Mutations in a minibinder against a HigA family antidote protein

The target is the addiction module antidote protein, HigA family, from Burkholderiales.

Target sequence: MITMHPGEYLQVSYMEPHGLTQKDLAASLGVSTAAVSRLLAGKSDLSPEMAVRLQLVFGRSAESWMSMQTSHSLALAKAALDPASVRPIFLGEKDAA

Starting minibinder sequence: SKEEKEDARQYKILLEAVKVNDKLLEMIMAGAKKKDLEKTLKKLEKLVSQLNTPAGWLTDDMRERVAKRN

Co-folded model of the target and the binder:
Amino acid sequence: MITMHPGEYLQVSYMEPHGLTQKDLAASLGVSTAAVSRLLAGKSDLSPEMAVRLQLVFGRSAESWMSMQTSHSLALAKAALDPASVRPIFLGEKDAA
Amino acid sequence: SKEEKEDARQYKILLEAVKVNDKLLEMIMAGAKKKDLEKTLKKLEKLVSQLNTPAGWLTDDMRERVAKRN
């Protein structure tokens, strides 16, 4: 299942093609370079606050950034979950006994 | 392996879709004609259709922005 963490998107779309440094990005976003480093490494989920900051800096909607993060996180969760570890609940079985 | 080759092919298509998506945003912000936006959006959707997973996270905002242009 193909997805992209927002940090990877930033790397391929903005950092690499334009030579944008982590310091430049941190200054523009108004955050620490440590926060940028974690984001670009894909080590943390994108927060709604960061999504709004990215919208103001780059023009891509906060909703798009959050959708990208959600798709990535869901893909990881689906790959990690053993389906046999959970059971469905059949709510229409009242009085089946 | 066969699975690794398919993953690499999918990632290459995704990277191209990302480039087209970024170009579309740039065109929107520069005030490009709706006709040109629609052409670029069609290119984006053609690339996304080749992915083996839904990519609404990439395309949905762009569709809305293009549809809203006069």
């Amino acid at each position: 299942m193909i997805t992209m963490h927002p940090g990877e998107y930033l790397q391929v779309s903005y950092m690499e093609p334009h030579g944008l440094t982590q310091k430049d990005l941190a200054a523009s976003l108004g955050v620490s370079t440590a926060a940028v480093s974690r984001l670009l490494a894909g080590k943390s989920d994108l927060s709604p606050e960061m999504a709004v900051r990215l919208q103001l800096v780059f023009g891509r909607s906060a909703e798009s950034w959050m959708s990208m993060q959600t798709s990535h996180s869901l893909a990881l969760a689906k790959a990690a979950l053993d389906p046999a570890s959970v059971r469905p609940i059949f709510l229409g079985e009242k009085d089946a006994a | 392996s066969k699975e690794e080759k398919e993953d690499a092919r999918q990632y290459k298509i995704l990277l191209e879709a990302v480039k087209v998506n970024d170009k579309l945003l740039e065109m929107i912000m520069a005030g490009a004609k709706k006709k040109d936006l629609e052409k670029t959006l069609k290119k984006l959707e053609k690339l996304v259709s080749q992915l083996n997973t839904p990519a609404g996270w990439l395309t949905d905002d762009m569709r809305e922005r293009v549809a809203k242009r006069n």

All structures and changes in binding described here are computed predictions, not experimental observations.

1. V18I alters the binder's first helix, where Val18 rests against target Met4 and Tyr9. The mutation is expected to enhance affinity, and this mutant becomes the incumbent, the design on which further mutations are made. Ile18 touches the same residues, probably filling the space beside them more fully. Binder Thr53 and Trp57 also gain hydrogen bonds to the backbone of target Ile2, while binder Asp22 loses a salt bridge to target Arg60.

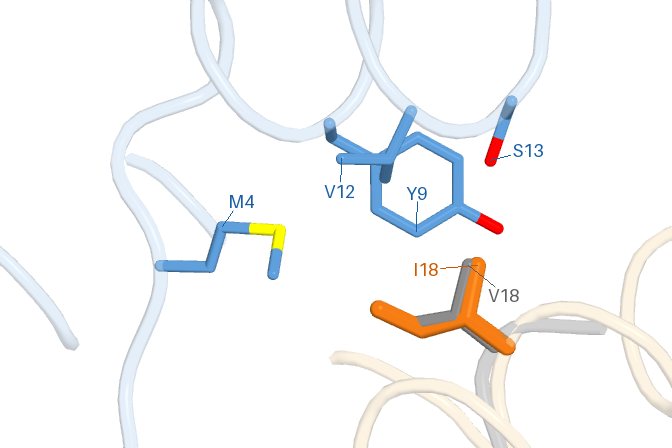
V18I beside target Met4, Tyr9, Val12 and Ser13, with the old side chain gray, the new one orange and target residues blue. These views use one predicted model apiece and draw its polar contacts as dashes; a bond that most other predictions lack is treated as absent in the text.

2. D22S replaces a first-helix aspartate that lies against target Tyr9 and hydrogen-bonds to both it and Ser13. Predicted affinity is far lower, so Asp22 stays. Ser22 keeps the bond to target Ser13 but loses Tyr9. The position seems to need the reach of the carboxylate, and perhaps its charge near target Arg60.

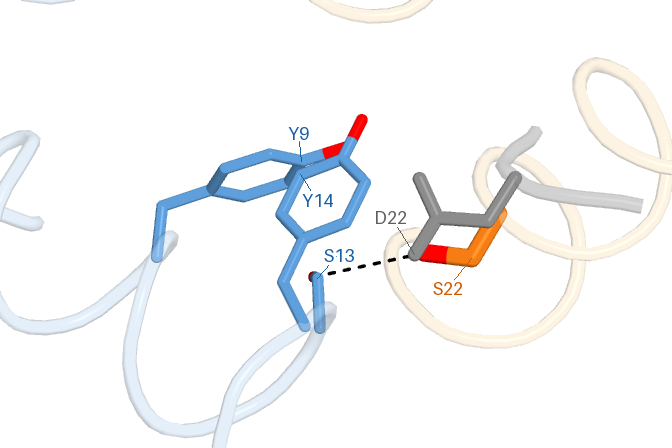
D22S with target Tyr9, Ser13 and Tyr14.

3. L58K puts lysine in the binder's third helix, in place of a leucine that contacts target Tyr9. It is predicted to impair binding severely and is dropped. The mutant has no reliable placement on the target, so its contacts are unknown. One plausible cost is bringing a positive charge into a hydrophobic contact near target Arg60.

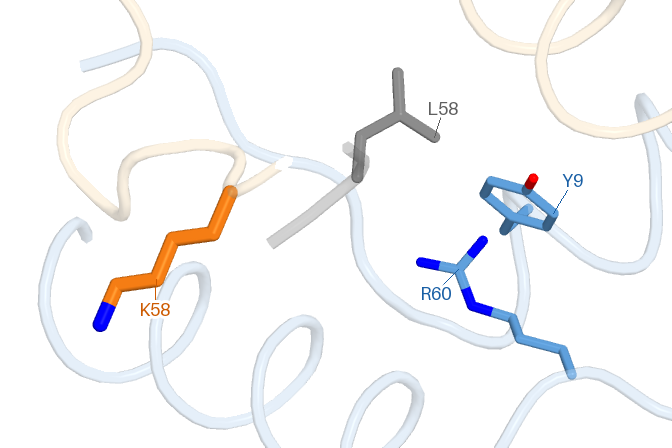
L58K laid onto the incumbent's pose, with target Tyr9 and Arg60.

4. Y11M exchanges a first-helix tyrosine that touches target Met4 and Glu8 and hydrogen-bonds to the latter. The mutation is expected to reduce affinity, and the incumbent stands. Met11 contacts target Ile2 instead. Methionine has no donor for the glutamate's carboxylate, and the new hydrophobic contact apparently does not compensate.

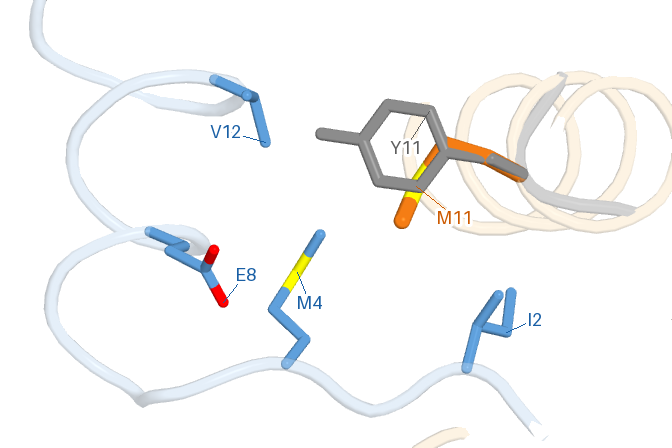
Y11M near target Ile2, Met4, Glu8 and Val12.

5. I18L swaps binder Ile18, which sits against target Met4 and Tyr9, for its isomer. This is predicted to be very harmful, and Ile18 is retained. Leu18 meets the same partners, while binder Trp57 loses its contacts with target Ile2, Thr3 and Met4. Those losses need not be the cause. Valine and isoleucine both branch at the beta carbon, and that shape may fit here better than leucine's more distant branch.

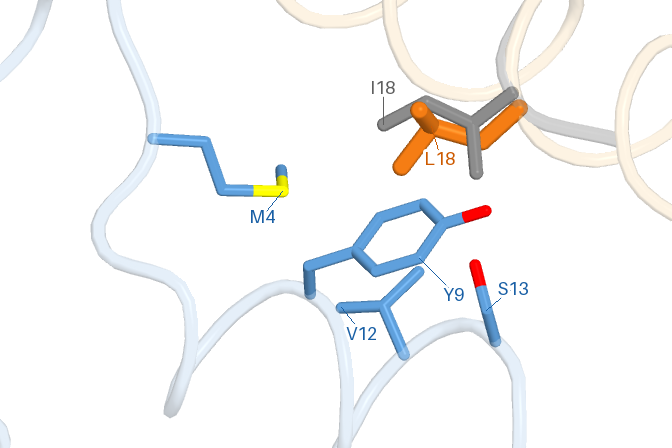
I18L with target Met4, Tyr9, Val12 and Ser13.

6. L58F introduces an aromatic ring where binder Leu58 touches target Tyr9. Predicted affinity is much lower, so the leucine remains. The bound arrangement is too uncertain to assign contacts. Since phenylalanine is also hydrophobic, the result suggests that size and shape matter here, either at the interface or within the binder's own fold.

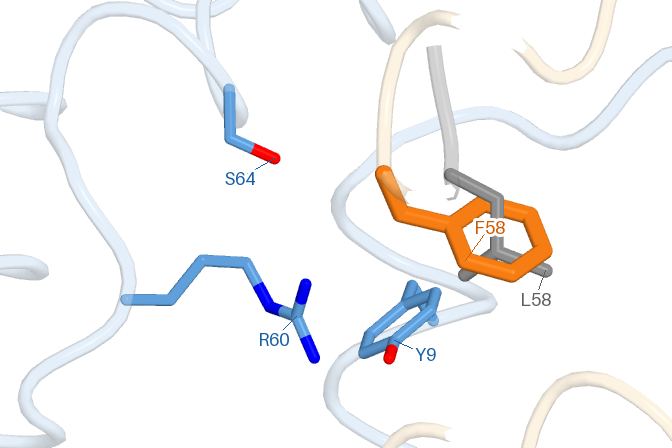
L58F beside target Tyr9, Arg60 and Ser64.

7. L25P changes a first-helix leucine that lies over Gly59 and Arg60 in a target loop. It is predicted to diminish binding greatly and is not kept. Pro25 makes no consistent contact with the target. Proline also lacks the amide hydrogen needed for helical hydrogen bonding, so it may distort the helix that carries binder Ile18 and Asp22.

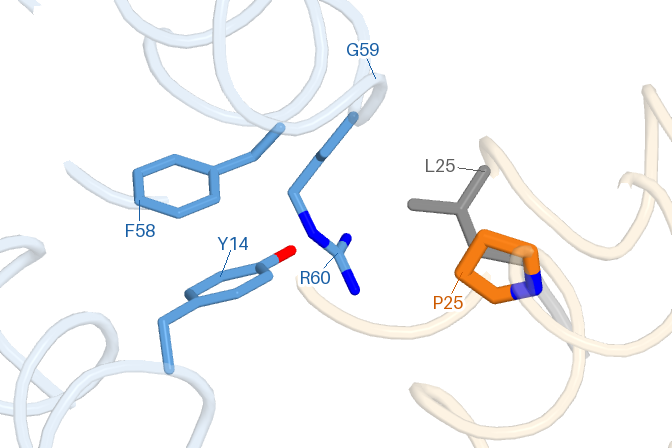
L25P with target Tyr14, Phe58, Gly59 and Arg60.

8. N21W replaces a first-helix asparagine that only grazes target Tyr9 and Arg60 in the incumbent. The mutation is expected to reduce affinity sharply, and it is set aside. No dependable model of the complex emerges. A lightly engaged residue does not necessarily have free space around it, and the indole is probably too large for this spot.

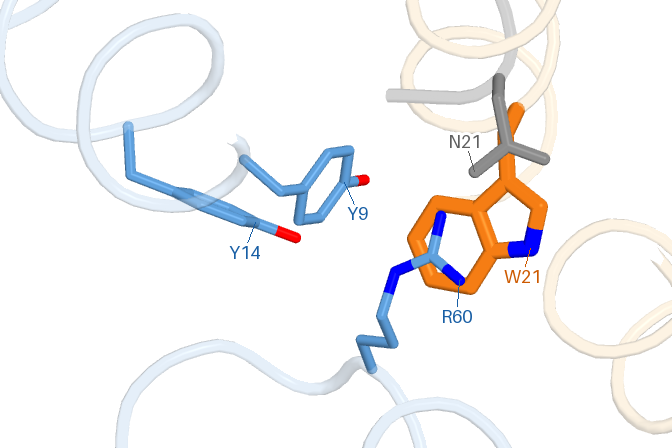
N21W near target Tyr9, Tyr14 and Arg60.

9. L25F places phenylalanine where binder Leu25 meets target Gly59 and Arg60. It is predicted to be harmless but no real gain, so Leu25 stays. Phe25 covers the same residues, suggesting that this loop accepts more than one hydrophobic shape. Binder Trp57 loses the same contacts as in I18L, so either they matter little or gains elsewhere, including a salt bridge from binder Asp22 to target Arg60, offset them.

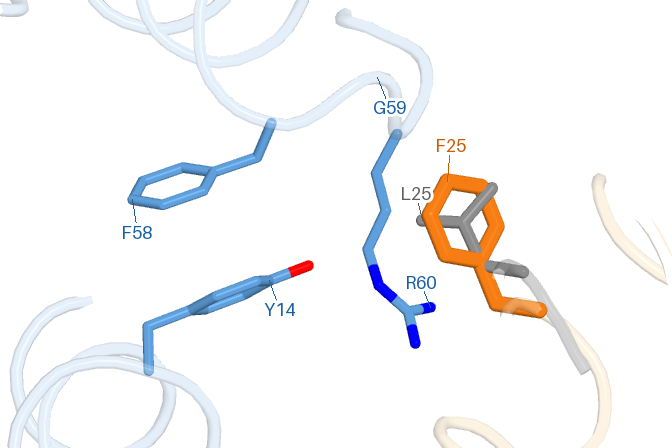
L25F beside target Tyr14, Phe58, Gly59 and Arg60.

10. D61E lengthens a third-helix aspartate that touches target Ser64 and hydrogen-bonds to the backbone and side chain of target Ser61. It is predicted to improve binding and is carried forward. Binder Glu61 preserves those bonds, adds one to target Ser64, and lies along target Arg60 and Ser61. The extra methylene likely lets the carboxylate reach both serines comfortably.

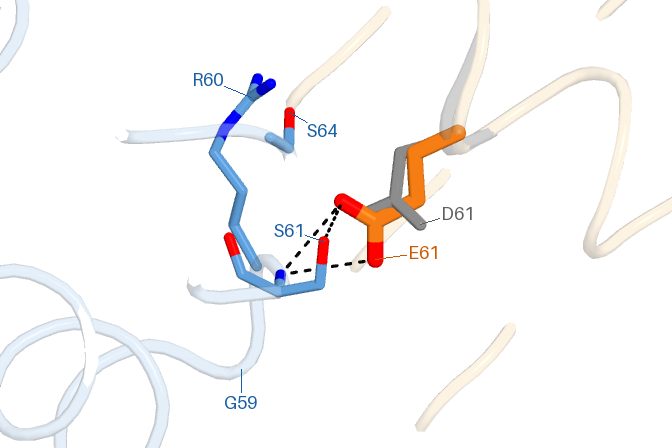
D61E with target Gly59, Arg60, Ser61 and Ser64.

11. Y11R substitutes arginine for binder Tyr11, which contacts target Met4 and hydrogen-bonds to Glu8. Predicted affinity is about the same, and the incumbent keeps its tyrosine. Arg11 forms a salt bridge with target Glu8 but lacks the ring's close packing. Taken with Y11M, this suggests that a polar partner for the glutamate matters more than an aromatic ring.

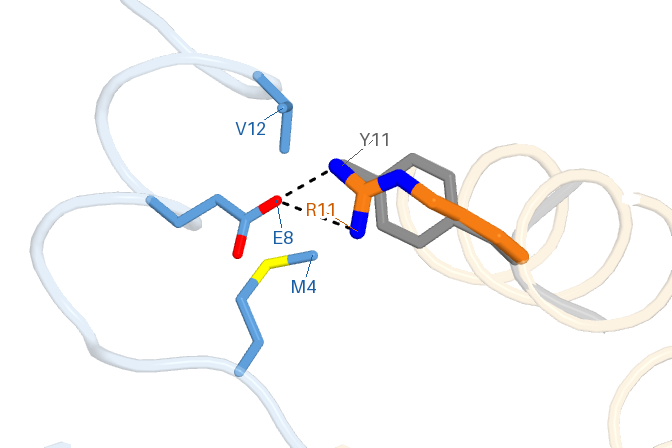
Y11R near target Met4, Glu8 and Val12.

12. N21S shortens binder Asn21, still in only marginal contact with target Tyr9 and Arg60. The mutation is predicted to be helpful, making this mutant the incumbent. Ser21 hydrogen-bonds to target Arg60. Nearby, binder Trp57 trades target Ser71 for Ser67, and binder Leu58 eases away from target Tyr9. A small polar group appears to suit this space, consistent with the result for tryptophan.

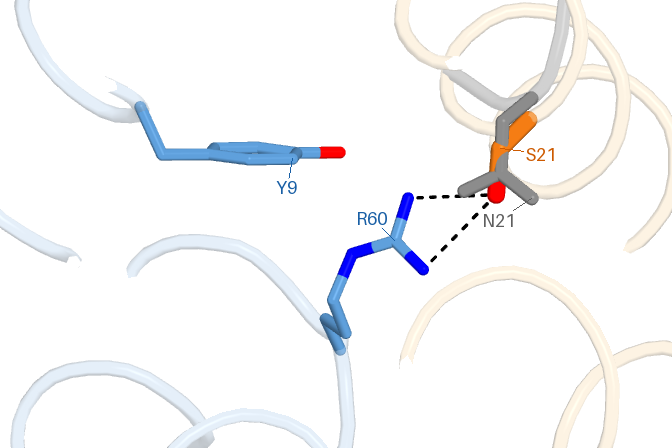
N21S beside target Tyr9 and Arg60.

13. L58E puts a carboxylate at binder Leu58, which now just brushes target Tyr9 and Arg60. It is predicted to diminish binding drastically and is discarded. The mutant cannot be positioned with confidence, despite the prospect of pairing with the arginine. With either charge and a larger ring all disfavored, leucine may have a packing role within the binder that its sparse target contacts do not reveal.

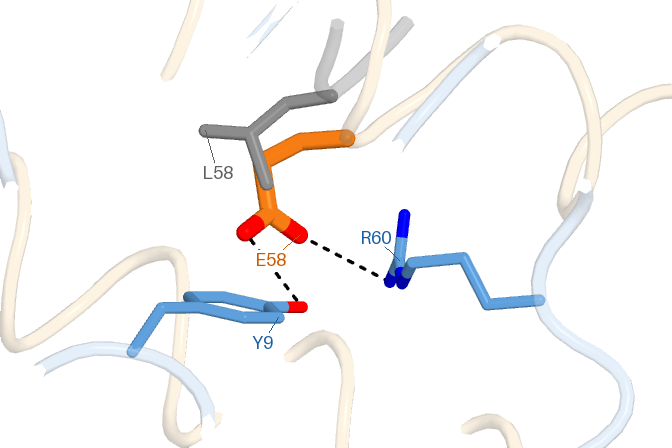
L58E with target Tyr9 and Arg60.

14. Y11R is made on the incumbent carrying Ser21, where binder Tyr11 touches target Ile2 and Glu8 and hydrogen-bonds to the glutamate. The mutation is expected to leave affinity essentially unchanged and is not adopted. Arg11 retains the contact with target Ile2 and forms a salt bridge to Glu8, apparently an even exchange.

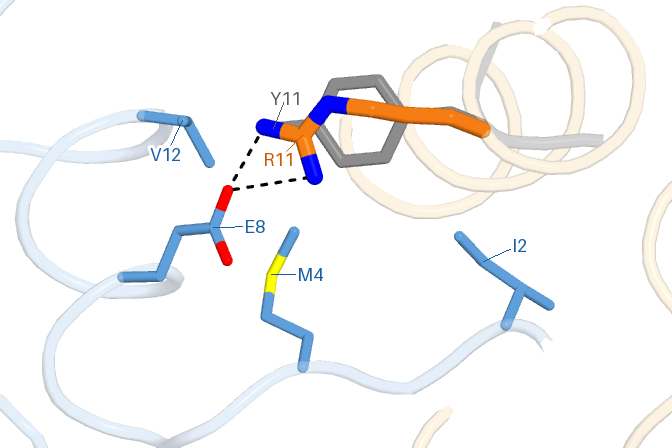
Y11R beside target Ile2, Met4, Glu8 and Val12.

15. T53I alters a binder loop, where Thr53 contacts target Met1 and hydrogen-bonds to the backbone of Ile2. It is predicted to boost binding and joins the incumbent. Ile53 gives up that bond and settles against target Ile2, while binder Asp7 now touches target Met1 and bonds to its backbone. The gain may come from hydrophobic cover for the target's N-terminus, with another residue supplying the polar contact.

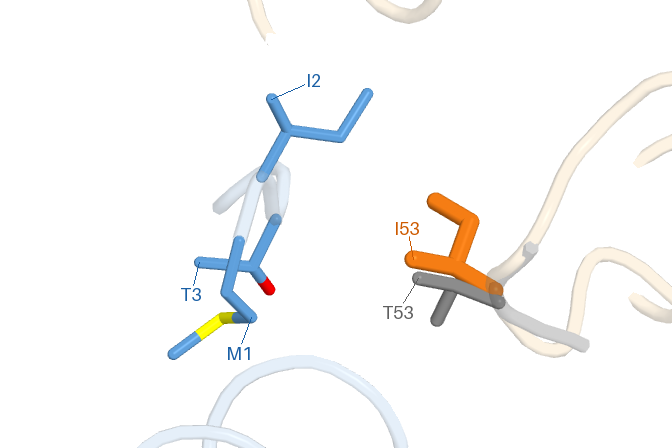
T53I with target Met1, Ile2 and Thr3.

16. Y11R is made with Ile53 in place, where binder Tyr11 leans on target Glu8 and hydrogen-bonds to it. It is predicted to be harmless, with no clear benefit, so Tyr11 remains. Arg11 again pairs with target Glu8, and binder Ile18 loses contact with target Met4. Similar outcomes in different backgrounds support the idea that either side chain can satisfy this glutamate.

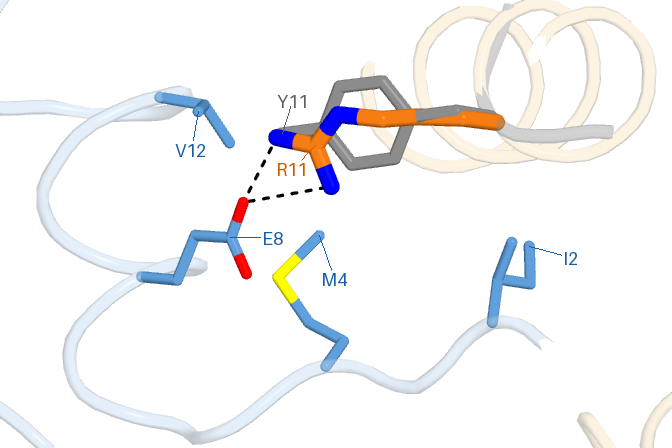
Y11R with target Ile2, Met4, Glu8 and Val12.

The best design overall is V18I/N21S/T53I/D61E. Its predicted affinity is far higher than that of the starting design, and its interface is modelled with confidence.

Final sequence: SKEEKEDARQYKILLEAIKVSDKLLEMIMAGAKKKDLEKTLKKLEKLVSQLNIPAGWLTDEMRERVAKRN

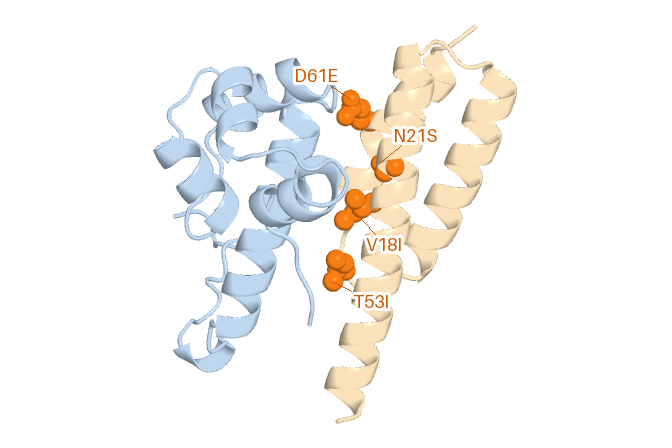
The whole final complex, with the target pale blue, the binder pale orange and side chains that differ from the start as orange spheres.

The predictions favor a closely fitted hydrophobic center over target Met4, Tyr9 and Val12, with isoleucine at binder position 18 preferred to valine and strongly preferred to leucine. Binder Leu14, Leu15 and Trp57 share this surface, and Trp57 extends to target Ser67 and Met68, although none of them is tested by mutation. At the edges, isoleucine at binder position 53 suits target Ile2, and leucine or phenylalanine at position 25 suits target Gly59 and Arg60. Binder position 58 is best left as leucine, however little of the target it touches.

Around that center, the predictions favor polar groups of matching reach: binder Asp22 for target Tyr9, Ser13 and Arg60, a small Ser21 for target Arg60, Glu61 for target Ser61 and Ser64, and tyrosine or arginine at position 11 for target Glu8. In the binder, they argue against bulk at 21, shortening to serine at 22, proline at 25, charged or aromatic residues at 58, and a side chain at 11 that cannot donate a hydrogen bond.